Fitting a two-helix minibinder to a bacterial nuclease

The target is a bacterial protein of the PD-(D/E)XK nuclease superfamily, and the sequence used here may be just one domain of it. Its binding site is mostly helical, with contributions from a loop and a strand. The binder has 64 residues and presents two helices to this surface. All structures and binding effects that follow are computed, and none is measured.

Target sequence: MKGYEALLTGDLEAFHGVVSALFAAIPYLNFTGNEISRYEGFYASVLYAFIASFRLVVRVEECTHKGRIDMSIELDDAVYILEFKVDEQGMALGQIRERGYAQKYTGTHKKVFGIGVCFSSTAHNISKFSWEKMDLSTPERQ

Starting binder sequence: HLSLEEIKARVQEHIEYNRRLRAAEESGDPEGEREARRELAGVDAELRELGRQLAEALRRIDEQ

Co-folded model of the target and the binder:
Amino acid sequence: MKGYEALLTGDLEAFHGVVSALFAAIPYLNFTGNEISRYEGFYASVLYAFIASFRLVVRVEECTHKGRIDMSIELDDAVYILEFKVDEQGMALGQIRERGYAQKYTGTHKKVFGIGVCFSSTAHNISKFSWEKMDLSTPERQ
Amino acid sequence: HLSLEEIKARVQEHIEYNRRLRAAEESGDPEGEREARRELAGVDAELRELGRQLAEALRRIDEQ
């Protein structure tokens, strides 16, 4: 399970590759609908189902038909916070910062990563994949 | 065999039950909270199985 191993080791470039391969393989799966690419939540739904198979603590904060899904994947020593966009650029990772999702894990002493994933409905795959380690040491007196 | 329409339907149910859970939490409705969590557990099990089938299909394509 390459995707599971990538998250277990914190290898987010490998995780990016696994997700890209997943969406590149979709045309060769049991793909019966020809208008699915217009469904705004299609990419997020497929990715969520794929990640749900990892037997990890997976939480979905919000999954909407707008093609955006907030997801967290919790391991023993790391948490991944994912934000998804379709045909929008540069906003997914910034939104994780603004919403303060990482702060809920301050007491766990886990490493927290934010992952922004943008999909292209034209390319039927990822158009942008960005990640960063979130800084949990926001001073109260700043 | 693998149905993208079924995945879509299960994810839509997951969104709906999460909405109900948040509403029950905000209104202080512990019975509604318990019911929403029960429904989410059922949908999560179905999604996990669909995800397993998707991962297996991807593995077979990788092997040729």

At the start, the binder's first helix sets Leu4 against the target's Phe31 and Phe42, and Ile7 and Val11 against its Ser45, while binder His14 hydrogen-bonds to target Tyr48. From the second helix, Leu47 meets that same tyrosine, and Leu54, Ala55 and Leu58 gather around the target's Phe50. Each trial makes one or two substitutions in the incumbent, the best binder so far, and is judged against it.

Does the R22K+G51S variant gain or lose affinity compared with the starting binder? It is predicted to lose affinity. Beforehand, binder Arg22 only grazes the target's Glu61, and binder Gly51 lies lightly against its Ala49, Phe50 and Ser53. The variant has no reliable pose, so its contacts cannot be read. Glycine lets helices approach closely and serine may crowd that gap, but the blame cannot be assigned to either substitution. Both are dropped.

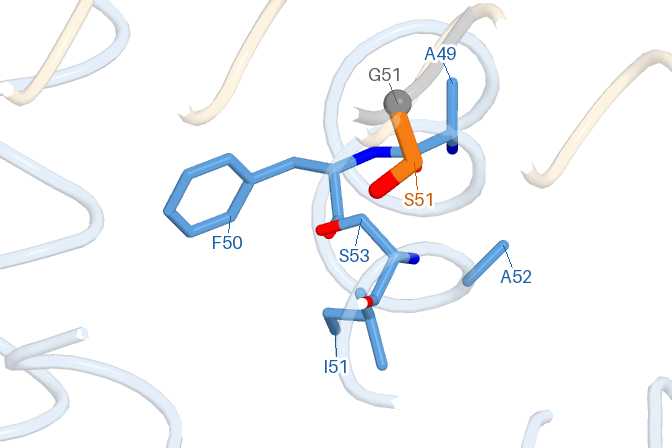
G51S near the target's Ala49, Phe50 and Ser53, with the variant laid onto the earlier pose, the old side chain gray, the new one orange and target residues blue. Throughout, dashed lines are the polar contacts of just the one model drawn; the text goes by what most predictions agree on, which may be fewer bonds.

Would K8Y disrupt binding to the target? No, it is predicted to enhance binding. Lys8, on the binder's first helix, hardly reaches the target's Tyr39, whereas tyrosine settles against its Gly41 and Phe42. A glycine leaves room on a helix surface, and a flat ring plausibly covers that space while meeting the neighboring phenylalanine. This variant becomes the incumbent.

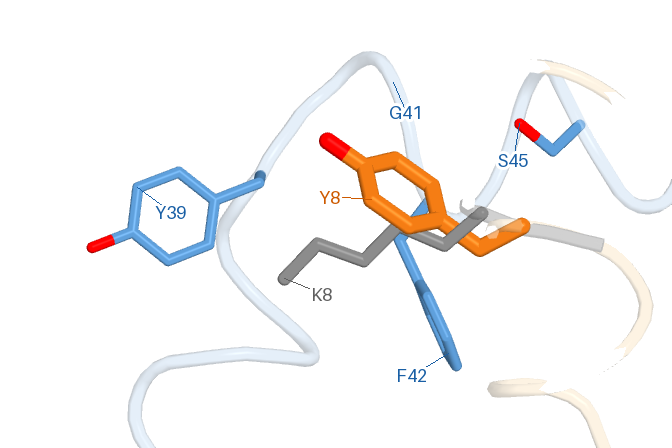
K8Y with the target's Tyr39, Gly41, Phe42 and Ser45.

Is L54M beneficial, detrimental or neutral? Neutral, by prediction. Leu54, on the binder's second helix, rests on the target's Leu22, Ala49 and Phe50. Methionine retains these and adds Val46. Both side chains apparently have the reach and nonpolar character this patch needs, and the extra contact brings no clear gain. Leucine stays.

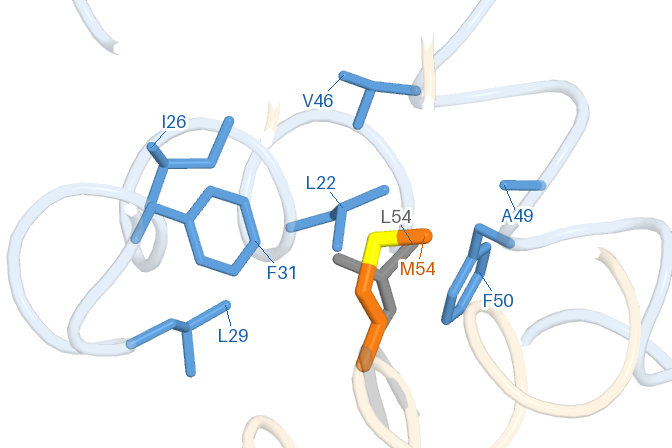
L54M among the target's Leu22, Val46, Ala49 and Phe50.

What does L2P+V11T do to the strength of the complex? Nothing notable is predicted. In the binder's opening loop, Leu2 lies against the target's Leu29, while proline only brushes its Asn30. Threonine at binder position 11 keeps valine's contact with target Ser45 but loses Tyr48. Threonine is nearly valine's shape, which may explain the tolerance. Neither substitution is kept.

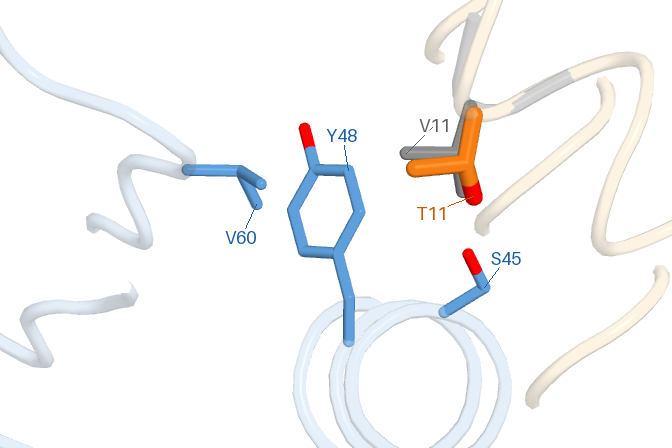
V11T beside the target's Ser45, Tyr48 and Val60.

If Y8R were adopted, would it be worth keeping? No, predicted binding declines. The binder's tyrosine covers the target's Gly41 and Phe42, but arginine finds no lasting partner. Elsewhere, binder Leu4 gains target Ile36 and binder Leu54 loses target Leu22. With lysine and arginine both faring worse than tyrosine, this spot seems to prefer a ring to a flexible, charged chain. Tyr8 remains.

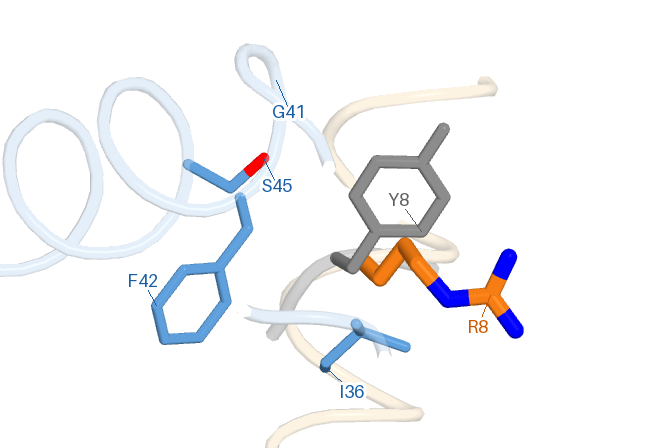
Y8R with the target's Ile36, Gly41, Phe42 and Ser45.

What happens to affinity when L47I is introduced? Predicted affinity rises. Leucine at this second-helix position meets the target's Tyr48, and isoleucine meets both Tyr48 and Ala49. Branching nearer the backbone probably fills the space beside the small alanine more snugly. The backbone of binder Leu2 also gains a hydrogen bond to that of target Thr32, so the benefit may not be wholly local. Ile47 joins Tyr8 in the incumbent.

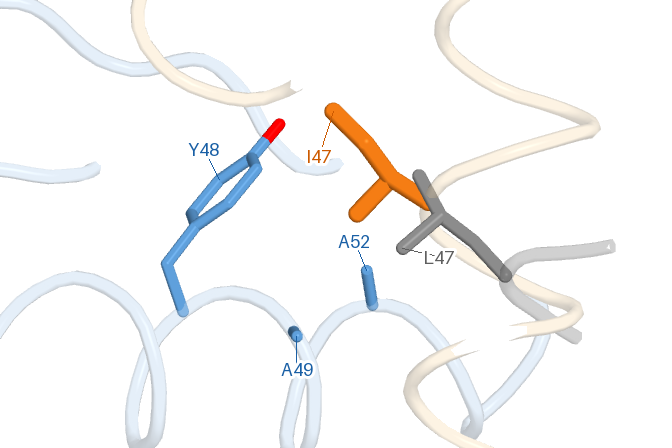
L47I against the target's Tyr48, Ala49 and Ala52.

Does the V11L variant gain or lose affinity? It loses affinity in the prediction. Leucine keeps the contacts that binder Val11 makes with the target's Ser45 and Tyr48 and adds its Val60, while binder Ile61 picks up target Ala25. The contacts alone do not explain the loss. Since the similarly sized threonine is tolerated here in a paired trial, leucine may simply be too bulky. Valine stays.

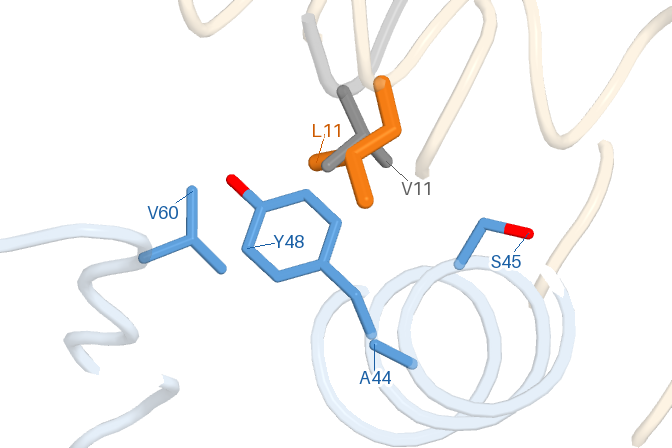
V11L near the target's Ala44, Ser45, Tyr48 and Val60.

Would L58M disrupt binding? No, modelled binding looks undisturbed. Leu58, late in the binder's second helix, lies against the target's Leu22, and methionine extends to Ala21 and Phe50 as well. One sizable hydrophobic side chain appears to serve as well as the other, so the incumbent is unchanged.

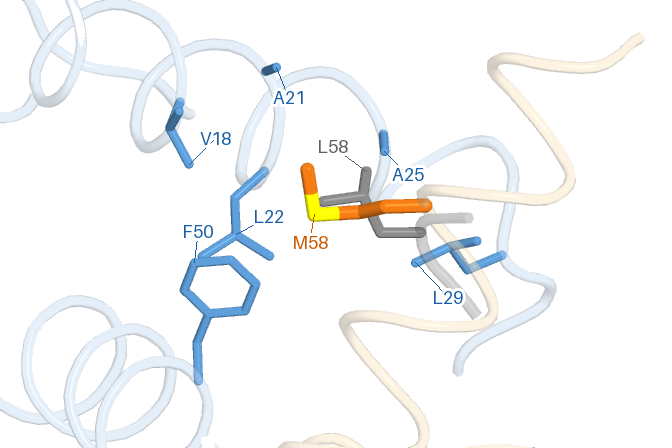
L58M among the target's Ala21, Leu22, Ala25 and Phe50.

Does L2Q+E5D count as beneficial, detrimental or neutral? The prediction is neutral. Glutamine at binder position 2 preserves leucine's contact with the target's Phe31 and the hydrogen bond to its Thr32, which uses only backbone atoms. The shorter aspartate loses the hydrogen bond from binder Glu5 to target Asn34, suggesting that this bond contributes little. The pair is set aside.

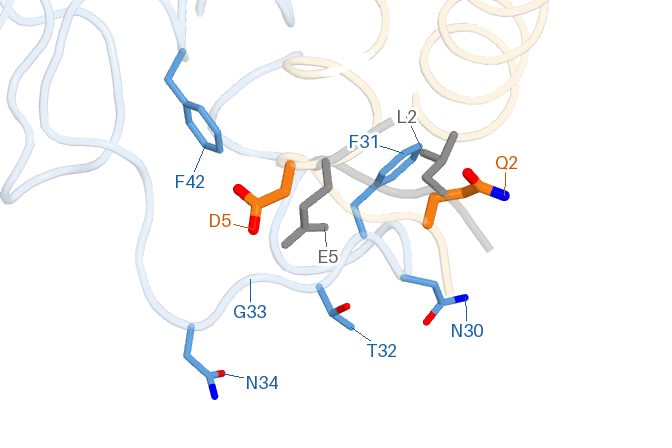
L2Q+E5D beside the target's Phe31, Thr32 and Asn34.

What does A55S+A57L do to the strength of the complex? It is predicted to strengthen it. On the binder's second helix, Ala55 sits against the target's Phe50, whereas serine only skims Phe50, Ser53 and Phe54. Binder Ala57 scarcely reaches target Leu29, but leucine lands on target Ala25.

The interface also shifts elsewhere. Binder Leu4 gains target Ile26 and binder Ile61 gains target Ala25, while binder Leu2 lets go of target Phe31 and Thr32, and binder Leu58 leaves target Leu22. Extra hydrophobic cover over Ala25 is a plausible cause of the gain, but neither substitution is tested alone. Both enter the incumbent.

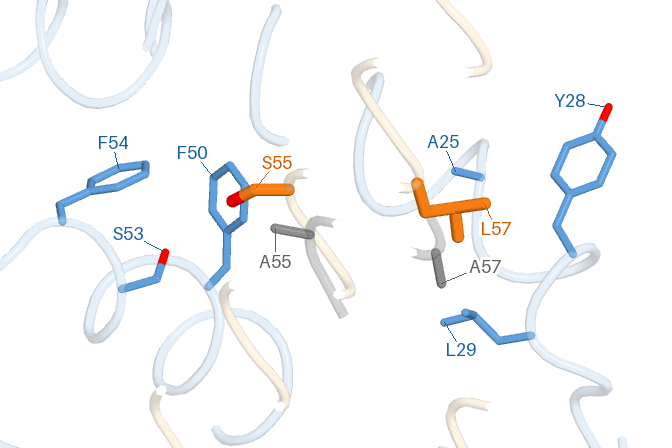
A55S+A57L with the target's Ala25, Leu29, Phe50, Ser53 and Phe54.

Would I47K be worth keeping for binding purposes? No, predicted binding declines sharply. Binder Ile47 nestles against the target's Tyr48 and Ala49, and with lysine there the complex has no dependable pose. The likely reason is the cost of burying a charge on a surface that suits leucine and, better still, isoleucine. Ile47 is retained.

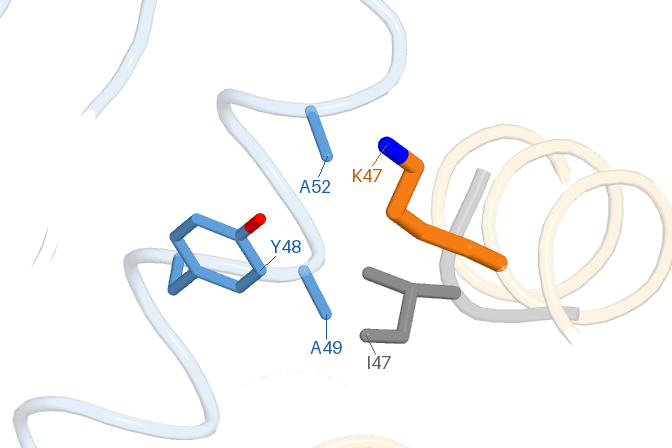
I47K by the target's Tyr48, Ala49 and Ala52.

What happens to affinity with E5F+L54I? Computed affinity falls. Phenylalanine gives up binder Glu5's hydrogen bond to target Asn34 and finds no stable contact. Binder Leu54 now spans the target's Leu22, Val46 and Phe50, but isoleucine holds only Phe50. Binder Leu58 moves from target Ala21 to Leu22, binder Tyr8 loses target Ile36, and binder Leu57 loses target Ala25. Poorer packing at position 54 is a reasonable suspect, though the pairing leaves that unproven. Both are discarded.

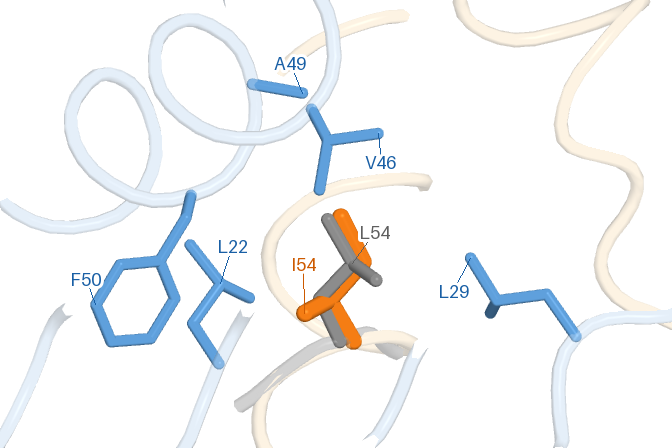
L54I with the target's Leu22, Val46, Ala49 and Phe50.

Does the I15N+I61F variant gain or lose affinity? Neither, as predicted affinity is conserved. Binder Ile15 touches the target's strand at Val60 and Glu61, and asparagine gives up Val60 while adding a hydrogen bond to that glutamate. At binder position 61, phenylalanine keeps isoleucine's contact with target Ala25 and adds Ala24. The two effects may be small or may cancel, and the incumbent stands.

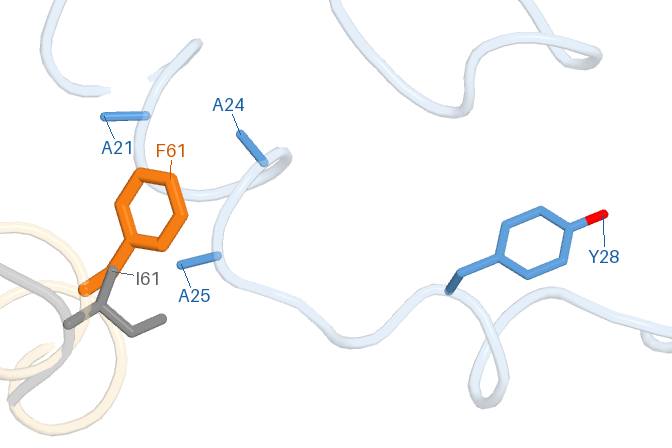
I61F over the target's Ala21, Ala24, Ala25 and Tyr28.

Would L54V disrupt binding? Yes, binding is predicted to suffer. Where binder Leu54 fits against the target's Leu22, Val46 and Phe50, valine only grazes Leu22 and Phe50. Binder Leu58 picks up target Leu22, but binder Leu4, Tyr8 and Leu57 lose the target's Ile26, Ile36 and Ala25, respectively. This lone substitution shows that position 54 matters. Leucine and methionine seem to reach into a recess that side chains branched near the backbone fill poorly. Leu54 stays.

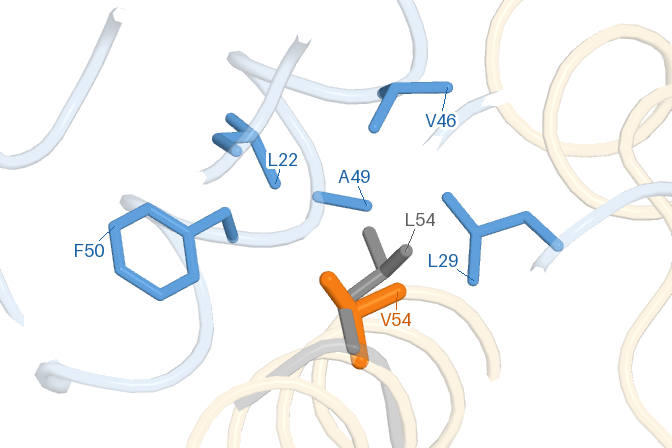
L54V with the target's Leu22, Val46, Ala49 and Phe50.

Is R48V beneficial, detrimental or neutral? It is predicted to be neutral. Arginine and valine at this second-helix position both lean on the target's Ala52. The contact presumably needs only the carbons near the binder's backbone, with little help from the charge. Arginine remains.

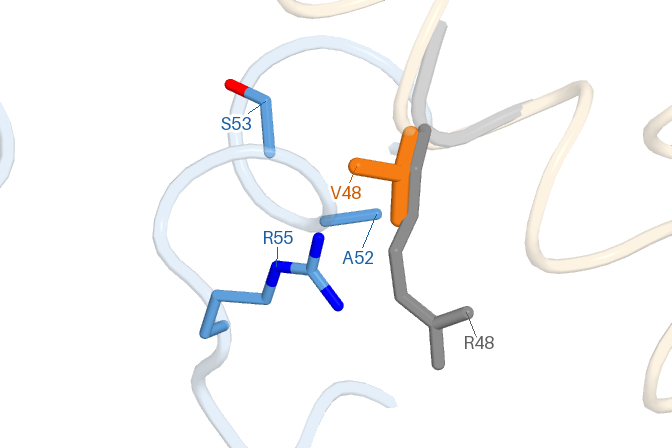
R48V near the target's Ala52, Ser53 and Arg55.

What does E5R do to the strength of the complex? Nothing notable, in the model. Binder Glu5's hydrogen bond to the target's Asn34 gives way to glancing contact with its Asn34 and Ile36. Even a reversed charge has little effect, perhaps because water competes for hydrogen bonds at this edge of the interface. Glutamate stays.

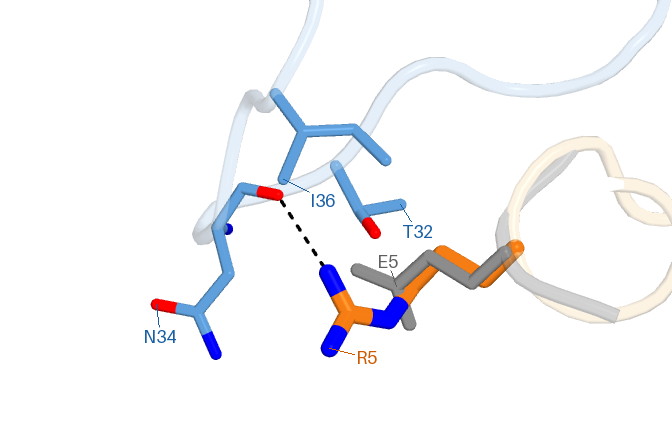
E5R beside the target's Thr32, Asn34 and Ile36.

If L4F+L54I were adopted, would it be worth keeping? No, expected binding declines. Phenylalanine at binder position 4 keeps leucine's contacts with the target's Phe31 and Phe42 and trades Ile26 for Ile36 and Val46. Isoleucine at binder position 54 again holds only target Phe50, while binder Leu57 loses target Ala25 and binder Leu58 shifts from target Ala21 to Leu22. The repeated pattern casts suspicion on L54I and leaves the effect of L4F unknown. Neither is carried forward.

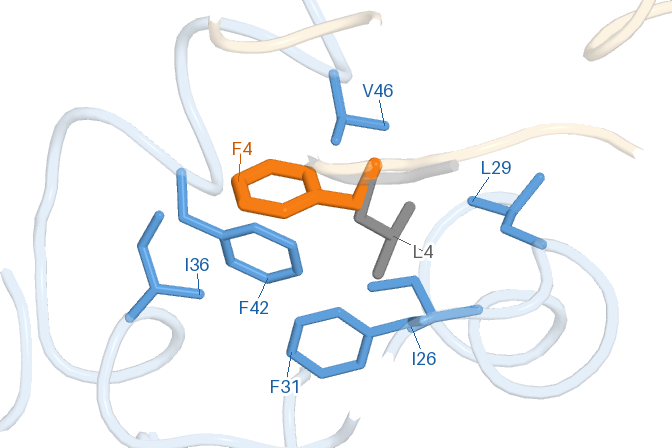
L4F among the target's Ile26, Phe31, Ile36, Phe42 and Val46.

What happens to affinity when L2E is introduced? Predicted affinity falls. By now Leu2, in the binder's opening loop, has no persistent contact with the target, and glutamate makes none either. The contacts therefore offer no explanation, and leucine is kept.

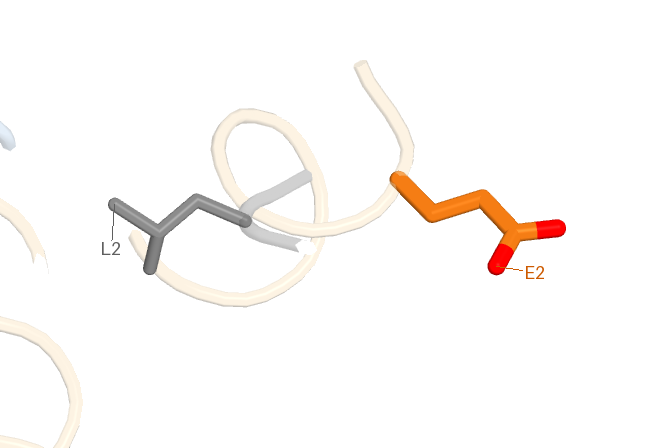
L2E, with the old binder laid onto the new pose and no target residue close enough to draw.

Does the E5K variant gain or lose affinity? Neither, for computed affinity is conserved. Lysine lies against the target's Asn34 in place of binder Glu5's hydrogen bond. As with arginine, the position seems indifferent to the sign of its charge, and the incumbent stands.

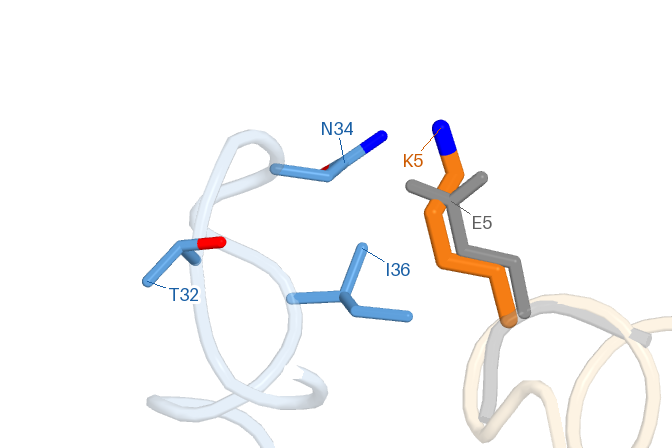
E5K beside the target's Thr32, Asn34 and Ile36.

The best design overall carries K8Y+L47I+A55S+A57L. It is predicted to bind far better than the starting binder, with a confidently modelled interface.

Final binder sequence: HLSLEEIYARVQEHIEYNRRLRAAEESGDPEGEREARRELAGVDAEIRELGRQLSELLRRIDEQ

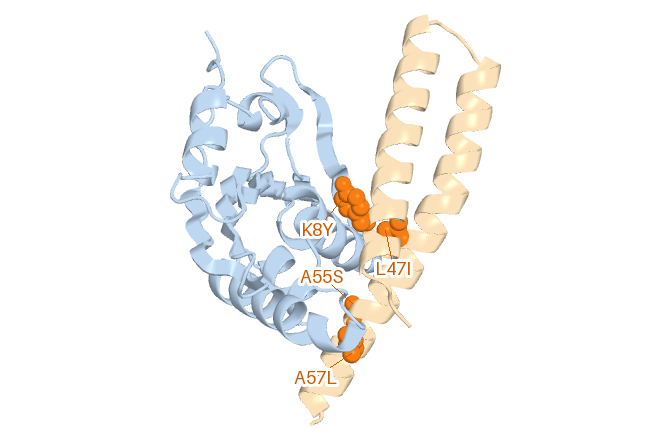
The whole final complex, with the target pale blue, the binder pale orange and the side chains that differ from the start as orange spheres.

So what does this target want from a binder? The predictions favor closely fitted, mostly hydrophobic side chains on both helices. On the first, they favor an aromatic ring at position 8 over the target's Ile36, Gly41 and Phe42, and a compact residue at 11 against its Ser45 and Tyr48. Binder Leu4 on the target's Phe31 and Phe42, Ile7 on its Ser45 and His14 on its Tyr48 persist from start to finish, though none is tested alone.

On the second helix, the predictions favor isoleucine at 47 against the target's Tyr48 and Ala49, and leucine or methionine at 54 to reach its Leu22, Val46 and Phe50. Either of those also serves at 58. Leucine at 57, favored in combination with serine at 55, joins binder Ile61 over the target's Ala25. Binder positions 5 and 48 allow more freedom.

The predictions argue against lysine or arginine at binder position 8, lysine at 47, leucine at 11, glutamate at 2 and the R22K+G51S pair. They also disfavor valine, and probably isoleucine, at 54. Additional contacts do not by themselves raise predicted affinity here, and the shape that suits one position can fail at another.